The target was the ribonuclease P protein component from Acidobacteriota, possibly a single domain of it, with the sequence: MYADLRLRKHADFQSVYGRSRKQHARQMAYFFAPREDEGTGPRVGLTVGKVMGKAHDRNRIKRRLRAAIRANAALLTSPVDVILHPRRSVLEVEFEKLKADVADVFRAVQRSASRARS

The starting design was a 94-residue minibinder with the sequence: MEMTDDELFEAVNELLDELEERPSEEILFRLVELIDSVDGPASNQLSYEIHHAFGDPDDFEDPPEYTPEQEAIRGKYVPTVLARLGKALEAIYE

Predicted structure:
């Protein structure tokens, strides 16, 4: 289920960074590239390290962004790896705006991935 | 905004100097925003490393490792920035 949709290996993150360019959205930077394994679905990686603040803030960023990712999961159907680097603005942005901004990211990624596969 | 690797690291070093003089979240978040705002091989490697090297180990199945290609991109600048940043994080939060 959701566990199968997460990037969890540093090696997989590193592969995406090496094969992509940084893209910018309102609440986050993001990177994406085709999966290199034989998996068929998308995977989404999220990083919120100590440079983003205290543990409470980091947990709040993770919780809000994971909820927005889950709400938009249907928008990604191709075997693509996506990495999100949230900005601290995620702490305070209205959730409906955060959800819409993630949707915009996923549509852009899916459009690019579908073009390459078609 | 185009920025050479040298220009990026000059700006990063200036913020690290400020951060070491006056450890604070204000300066830390300005540094993170600078690094995350620039696109390029060095800035993208820095973005990855500052977010992962000080990350929650429970978020990952494996430790961070670097390929020879990534070591070449990291060069002399990235490990130095991480060492200074790690010390600054200790000063702010510990």
């Amino acid at each position: 289920m959701y566990a199968d949709l997460r990037l969890r290996k540093h090696a997989d993150f590193q592969s995406v960074y090496g094969r992509s360019r940084k893209q910018h959205a309102r609440q986050m930077a993001y990177f994406f590239a085709p999966r290199e394994d034989e998996g068929t679905g998308p995977r989404v990686g999220l990083t919120v390290g100590k440079v983003m603040g205290k543990a409470h803030d980091r947990n709040r960023i993770k919780r809000r962004l994971r909820a927005a990712i889950r709400a938009n999961a249907a928008l990604l159907t191709s075997p693509v790896d996506v990495i999100l680097h949230p900005r601290r603005s995620v702490l305070e942005v209205e959730f409906e705006k955060l959800k819409a901004d993630v949707a915009d990211v996923f549509r852009a990624v899916q459009r690019s991935a579908s073009r390459a596969r078609s | 905004m185009e920025m050479t690797d040298d220009e990026l690291f000059e700006a990063v070093n200036e913020l690290l100097d400020e951060l070491e003089e006056r450890p604070s979240e204000e300066i830390l978040f300005r540094l993170v925003e600078l690094i995350d705002s620039v696109d390029g091989p060095a800035s993208n490697q820095l973005s990855y490393e500052i977010h992962h090297a000080f990350g929650d180990p429970d978020d990952f199945e494996d430790p961070p490792e670097y390929t020879p290609e990534q070591e070449a991109i990291r060069g002399k600048y990235v490990p130095t920035v991480l060492a200074r940043l790690g010390k600054a994080l200790e000063a702010i939060y510990e």

The site on the target was rich in basic residues, including Arg8, Lys9, Arg21, Lys22, Arg58, Lys62 and Arg66. It also offered ring side chains at His10, Phe13 and Tyr17, and a hydrophobic patch at Val51 and Met52. The binder met it mainly with its second, third and fifth helices and a long acidic loop following the third. All structures and effects on binding described here were computed, and none was measured. Below, residues belong to the binder unless identified as the target's.

## Candidate 1: position 54

Changing phenylalanine 54 to histidine left predicted affinity about the same. This loop residue stopped resting against target Lys50 but kept its backbone hydrogen bond to it, suggesting that the phenyl ring contributed little. The starting design remained the running best.

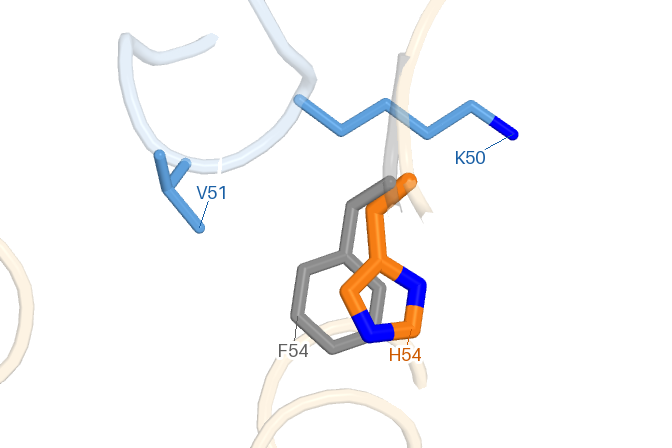
Phenylalanine 54 to histidine, with the old side chain in gray, the new one in orange, and target Lys50 and Val51 in blue. Each close-up shows one of several predicted models, with close polar atoms joined by dashes; some don't hold up in repeat predictions, and the text doesn't count them.

## Candidate 2: position 65

The replacement of glutamate 65 to valine made no appreciable difference to computed binding and was not kept. The loop residue traded a backbone hydrogen bond to target Gln14 for a nonpolar contact with target Ala11, possibly an even exchange.

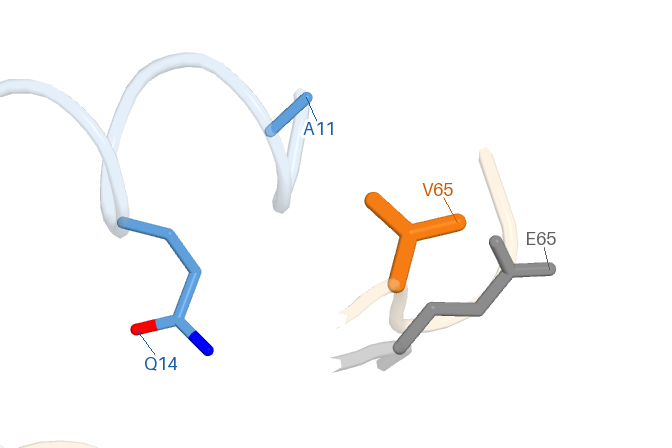
Glutamate 65 to valine, beside target Ala11 and Gln14.

## Candidate 3: position 94

Glutamate 94 to glutamine came out level in the prediction and was set aside. Neither side chain, at the very end of the binder, made lasting contact with the target.

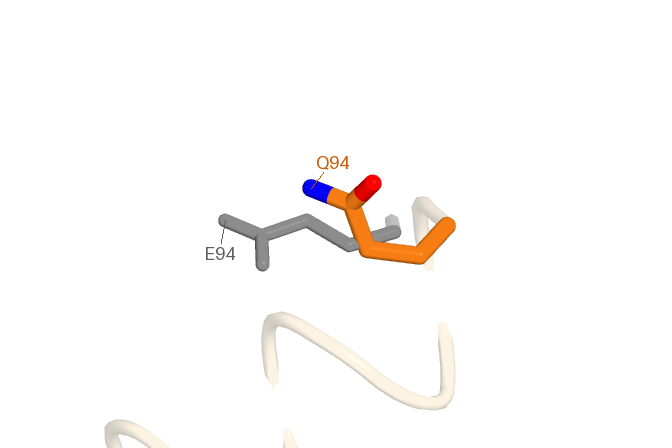
Glutamate 94 to glutamine, with no target residue near enough to draw.

## Candidate 4: position 50

With isoleucine 50 changed to leucine in the third helix, computed binding was essentially unchanged, and the starting design was retained. Leucine lay more closely against target Val51, but His51 and Leu85 lost contact with that valine, which may have offset the gain.

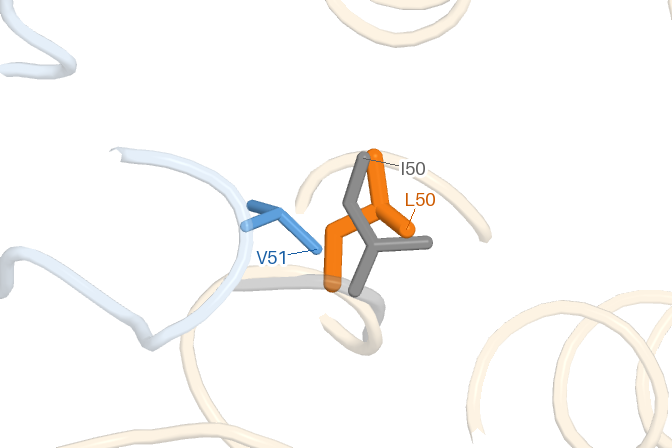
Isoleucine 50 to leucine, next to target Val51.

## Candidate 5: positions 48 and 63

Tyrosine 48 to glutamine, together with proline 63 to glutamate, increased predicted affinity and gave a new running best. In the third helix, Gln48 still touched target Tyr17 but lacked the tyrosine's contacts with target His10 and Gln14. Loop residue 63 only grazed target His10 before and after, while His51 and Asp58 gained backbone hydrogen bonds to target Thr47 and Arg8, respectively. Extra negative charge may have suited the basic site, but this comparison could not separate the replacements.

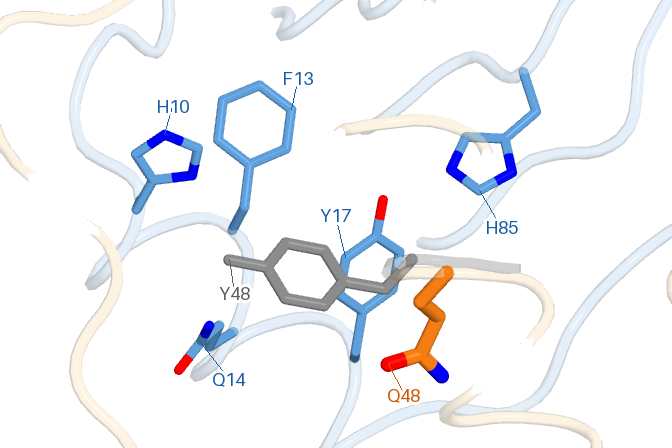
Tyrosine 48 to glutamine, among target His10, Phe13, Gln14, Tyr17 and His85.

## Candidate 6: position 49

Shortening glutamate 49 to aspartate was computed to be favorable, and the replacement was carried forward. Neither residue steadily touched the target, so the effect was probably indirect, perhaps through the seating of the third helix. Elsewhere, Ile35 and Val38 regained backbone hydrogen bonds to target Lys22, and Asp36 formed a salt bridge with target Arg87, although His51 and His52 lost some contacts.

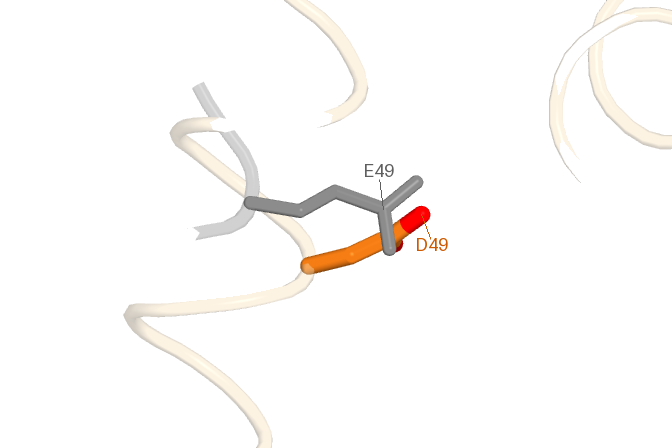
Glutamate 49 to aspartate, with no target residue within drawing range.

## Candidate 7: position 48

Returning glutamine 48 to tyrosine gave a candidate predicted to bind more tightly, and it became the running best, retaining Asp49 and Glu63. In the preceding design, glutamine had reached target His10, Gln14 and Tyr17. Tyrosine hydrogen-bonded to the backbone of that histidine and added target Phe13 to these contacts, so its broad ring probably fitted this aromatic surface better. This also hinted that Glu63 had supplied the gain in candidate 5.

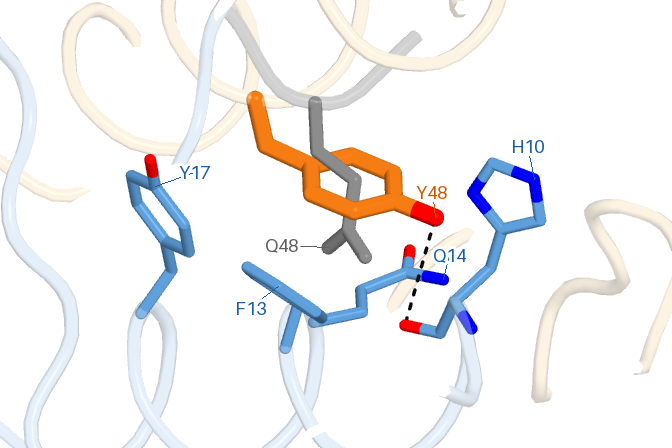
Glutamine 48 to tyrosine, facing target His10, Phe13, Gln14 and Tyr17.

## Candidate 8: position 85

Computed binding went down sharply when leucine 85 was changed to tyrosine, and the replacement was rejected. This fifth-helix residue still met target Val51, but Leu28 no longer did, and Asp36 lost its backbone hydrogen bond to target Lys22. The larger ring may have crowded the hydrophobic cluster around the valine.

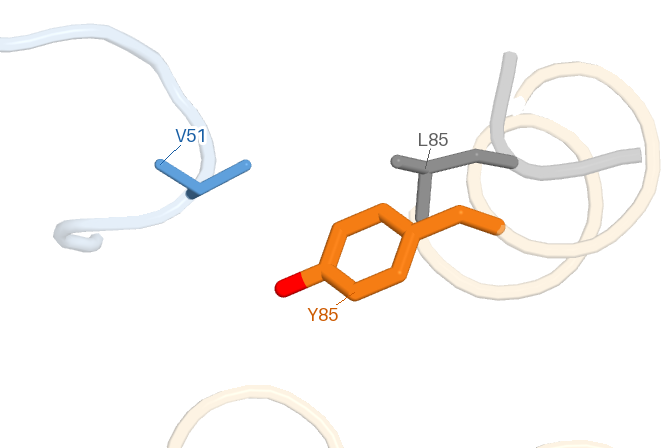
Leucine 85 to tyrosine, beside target Val51.

## Candidate 9: positions 63 and 65

Glutamate 63 to proline, combined with glutamate 65 to valine, came out far behind the running best in the prediction. Residue 63 stayed at the fringe of target His10 and Val65 touched target Ala11, while Glu61 lost its salt bridge to target Arg8. Since Val65 alone had been neutral in the starting design, position 63 was the likelier cause, though removing both charges may also have mattered.

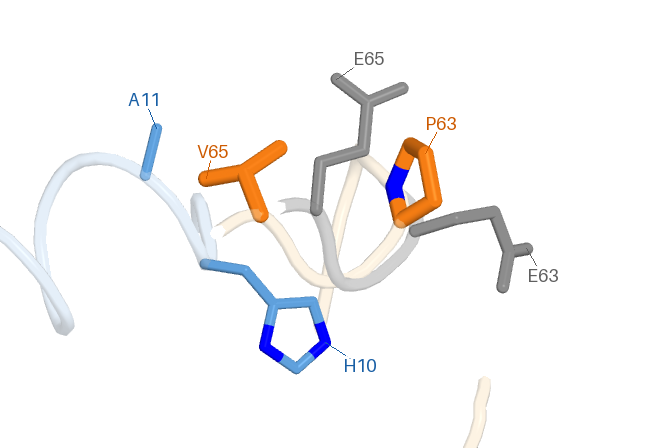
Glutamate 63 to proline and glutamate 65 to valine, near target His10 and Ala11.

## Candidate 10: positions 60 and 66

The pairing of phenylalanine 60 to methionine and tyrosine 66 to glutamate was computed to be strongly unfavorable and was dropped. Methionine kept the contacts with target His10 and Phe13 and also reached target Arg8 and Lys9, whereas Glu66 lost touch with target Gln14. Wider contact and added negative charge apparently could not make up for the loss of one or both rings from the loop.

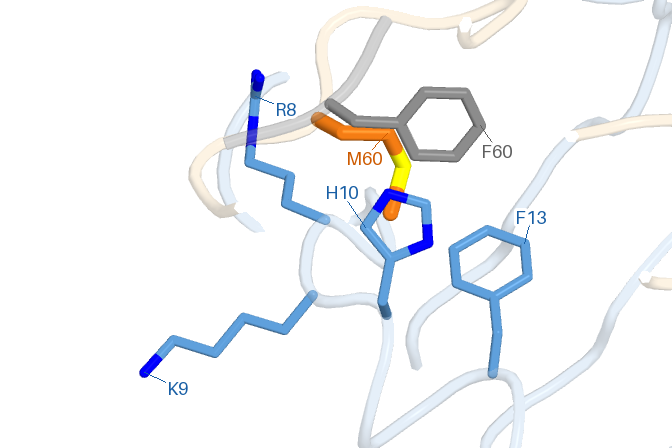
Phenylalanine 60 to methionine, among target Arg8, Lys9, His10 and Phe13.

## Candidate 11: position 62

Aspartate 62 to serine caused a large decrease in predicted affinity, leaving the running best in place. Aspartate had lain against target Lys9 and His10 and hydrogen-bonded to the backbone of target His10 and Ala11. Serine made only a hydrogen bond from its own backbone to that histidine. The carboxylate probably capped the start of the target helix, where exposed amide groups favor a negative charge.

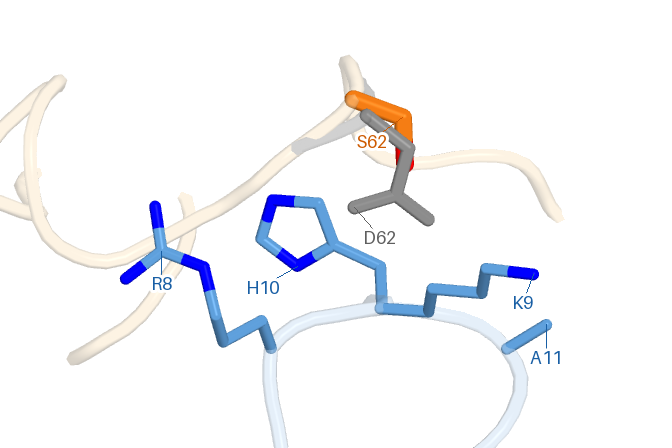
Aspartate 62 to serine, with target Arg8, Lys9, His10 and Ala11.

## Candidate 12: position 55

The candidate carrying glycine 55 to lysine was predicted to bind more weakly and was not adopted. Glycine had only brushed target Gly49 and Lys50. Lysine reached target His10, while His52 lost its hydrogen bond to that residue and its contact with target Phe13. A long, positive side chain may have disturbed its neighbors and been repelled by the basic site.

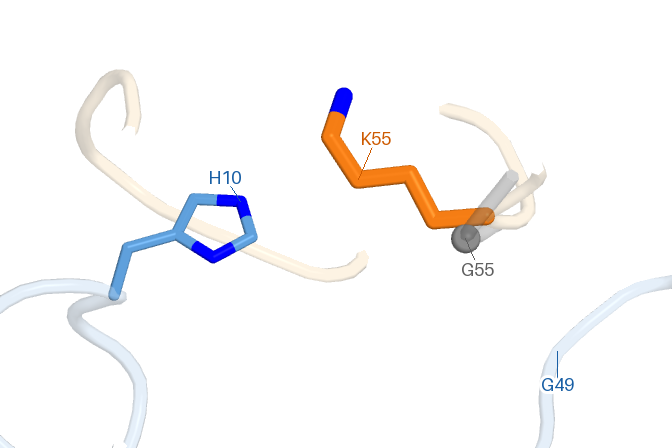
Glycine 55 to lysine, near target His10 and Gly49.

## Candidate 13: positions 60 and 85

With phenylalanine 60 changed to isoleucine and leucine 85 to isoleucine, computed binding went down, so neither was kept. Ile60 touched target His10 but no longer target Phe13, and Ile85 scarcely reached target Val51. Isoleucine branches close to the backbone and may have lacked the necessary reach at either position.

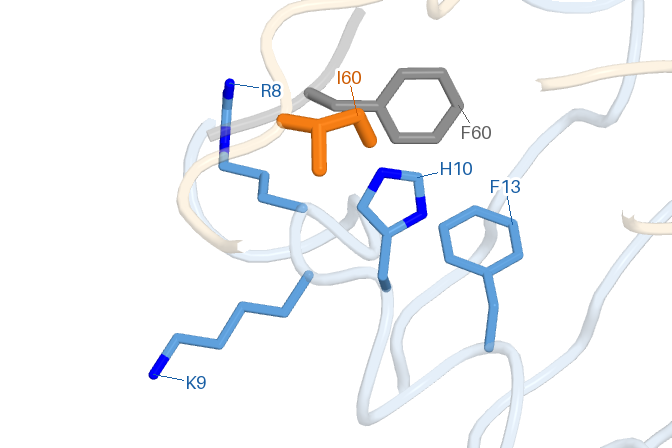
Phenylalanine 60 to isoleucine, among target Arg8, Lys9, His10 and Phe13.

## Candidate 14: position 63

Glutamate 63 to phenylalanine came out behind the running best in the prediction. Both side chains made only glancing contact with target His10, so their direct contacts did not explain the result. A longer-range attraction between glutamate and the basic target would fit both this outcome and those involving proline here.

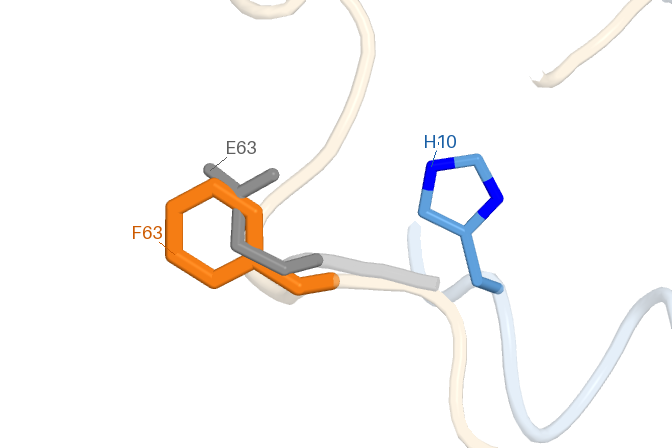
Glutamate 63 to phenylalanine, beside target His10.

## Candidate 15: positions 61 and 62

Exchanging glutamate 61 to aspartate and aspartate 62 to glutamate decreased predicted affinity greatly, despite preserving charge, and the pair was discarded. Asp61 kept the same interactions with target Arg8, but Glu62 lost the side-chain hydrogen bonds to the backbone of target His10 and Ala11. Together with the serine result, this suggested that position 62 needed aspartate's length as well as its charge.

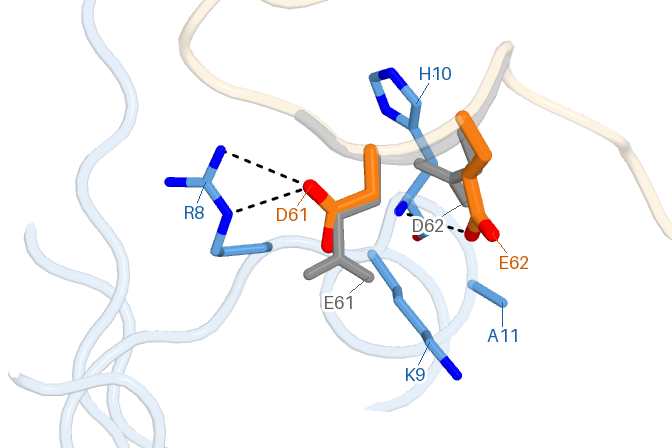
Glutamate 61 to aspartate and aspartate 62 to glutamate, with target Arg8, Lys9, His10 and Ala11.

## Candidate 16: positions 39 and 75

Aspartate 39 to proline, made alongside glycine 75 to glutamine, was computed to be highly unfavorable and was not carried forward. Proline gave up the salt bridge to target Arg21 and the hydrogen bond to the backbone of target Lys22. Those losses were a plausible cause, although residue 75, which had no stable target contact in either form, could have altered the shape of its own loop.

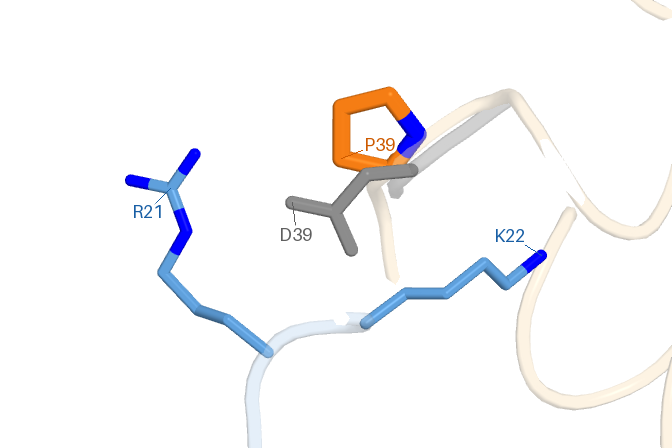
Aspartate 39 to proline, next to target Arg21 and Lys22.

## Candidate 17: positions 59 and 66

Aspartate 59 to tryptophan with tyrosine 66 to glutamine came out far behind in the prediction, and the running best stood. Previously, Asp59 had formed salt bridges with target Lys62 and Arg66, and Tyr66 had leaned on target Gln14. The altered binder could not be placed reliably on the target, so its contacts were unknown, and either replacement might have been responsible.

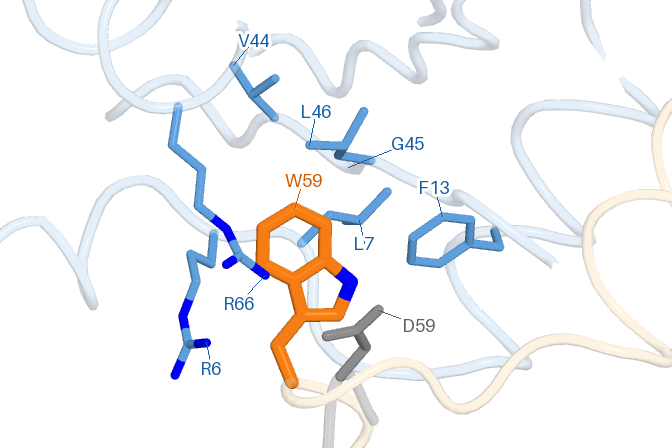
Aspartate 59 to tryptophan, with target residues including Arg6, Leu7, Phe13 and Arg66.

## Candidate 18: positions 60 and 61

The candidate combining phenylalanine 60 to histidine and glutamate 61 to glutamine was predicted to bind much more weakly and was rejected. His60 still lay against target His10 and Phe13. Gln61 kept the backbone hydrogen bond with target Arg8 but could not form the salt bridge. The missing charge, the more polar ring or both may have accounted for the decline.

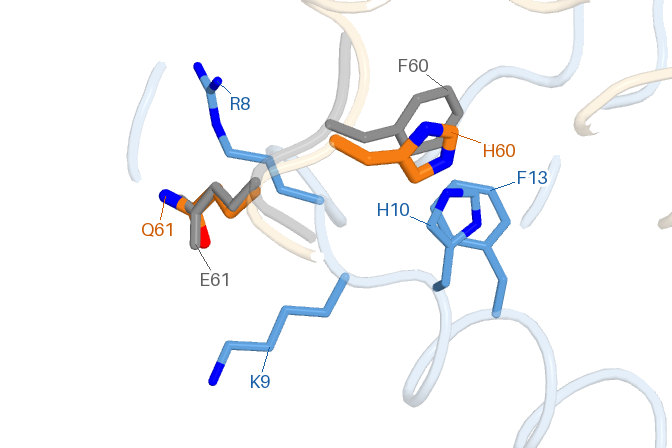
Phenylalanine 60 to histidine and glutamate 61 to glutamine, among target Arg8, Lys9, His10 and Phe13.

## The final design and the target's preferences

Candidate 7 was the best overall and came out far ahead of the starting design in the prediction, with a confidently modelled interface. Its only net replacements were glutamate 49 to aspartate and proline 63 to glutamate, giving the sequence: MEMTDDELFEAVNELLDELEERPSEEILFRLVELIDSVDGPASNQLSYDIHHAFGDPDDFEDEPEYTPEQEAIRGKYVPTVLARLGKALEAIYE

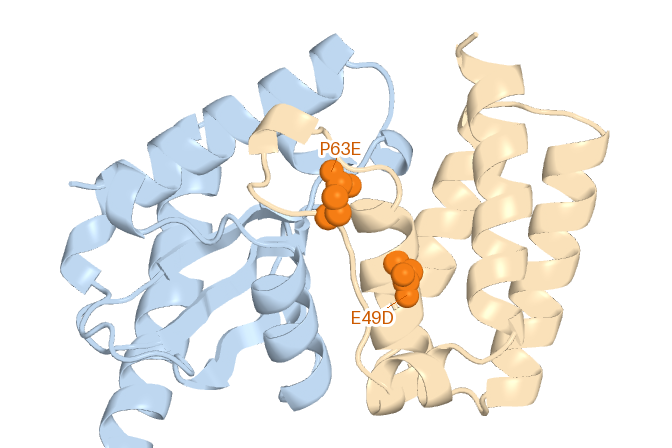
The final complex, with the target in pale blue, the binder in pale orange and the side chains that differ from the start as orange spheres.

The predictions favored a precisely shaped acidic loop against this basic target. The clearest preference was for aspartate at 62, bonded to the backbone of target His10 and Ala11. Paired replacements also supported, less directly, acidic residues at 61 for target Arg8, at 59 for target Lys62 and Arg66, and at 39 for target Arg21. Asp49 and Glu63 were favored despite having little or no direct contact.

The predictions also favored tyrosine at 48 against target Phe13, Gln14 and Tyr17 and, on the evidence of paired replacements, Phe60 and Tyr66 along the same target helix. Leucine suited position 85, where it surrounded target Val51 with Leu28, Val32 and Leu89. His51 and His52 made extensive contacts but were never varied, while positions 50, 54, 65 and 94 tolerated the single replacements tried. The computed results argued against removing the loop's charge at 59 or 61 to 63, lengthening residue 62, giving up the phenylalanine at 60 or tyrosine at 66, placing lysine at 55, or putting a bulky ring at 85.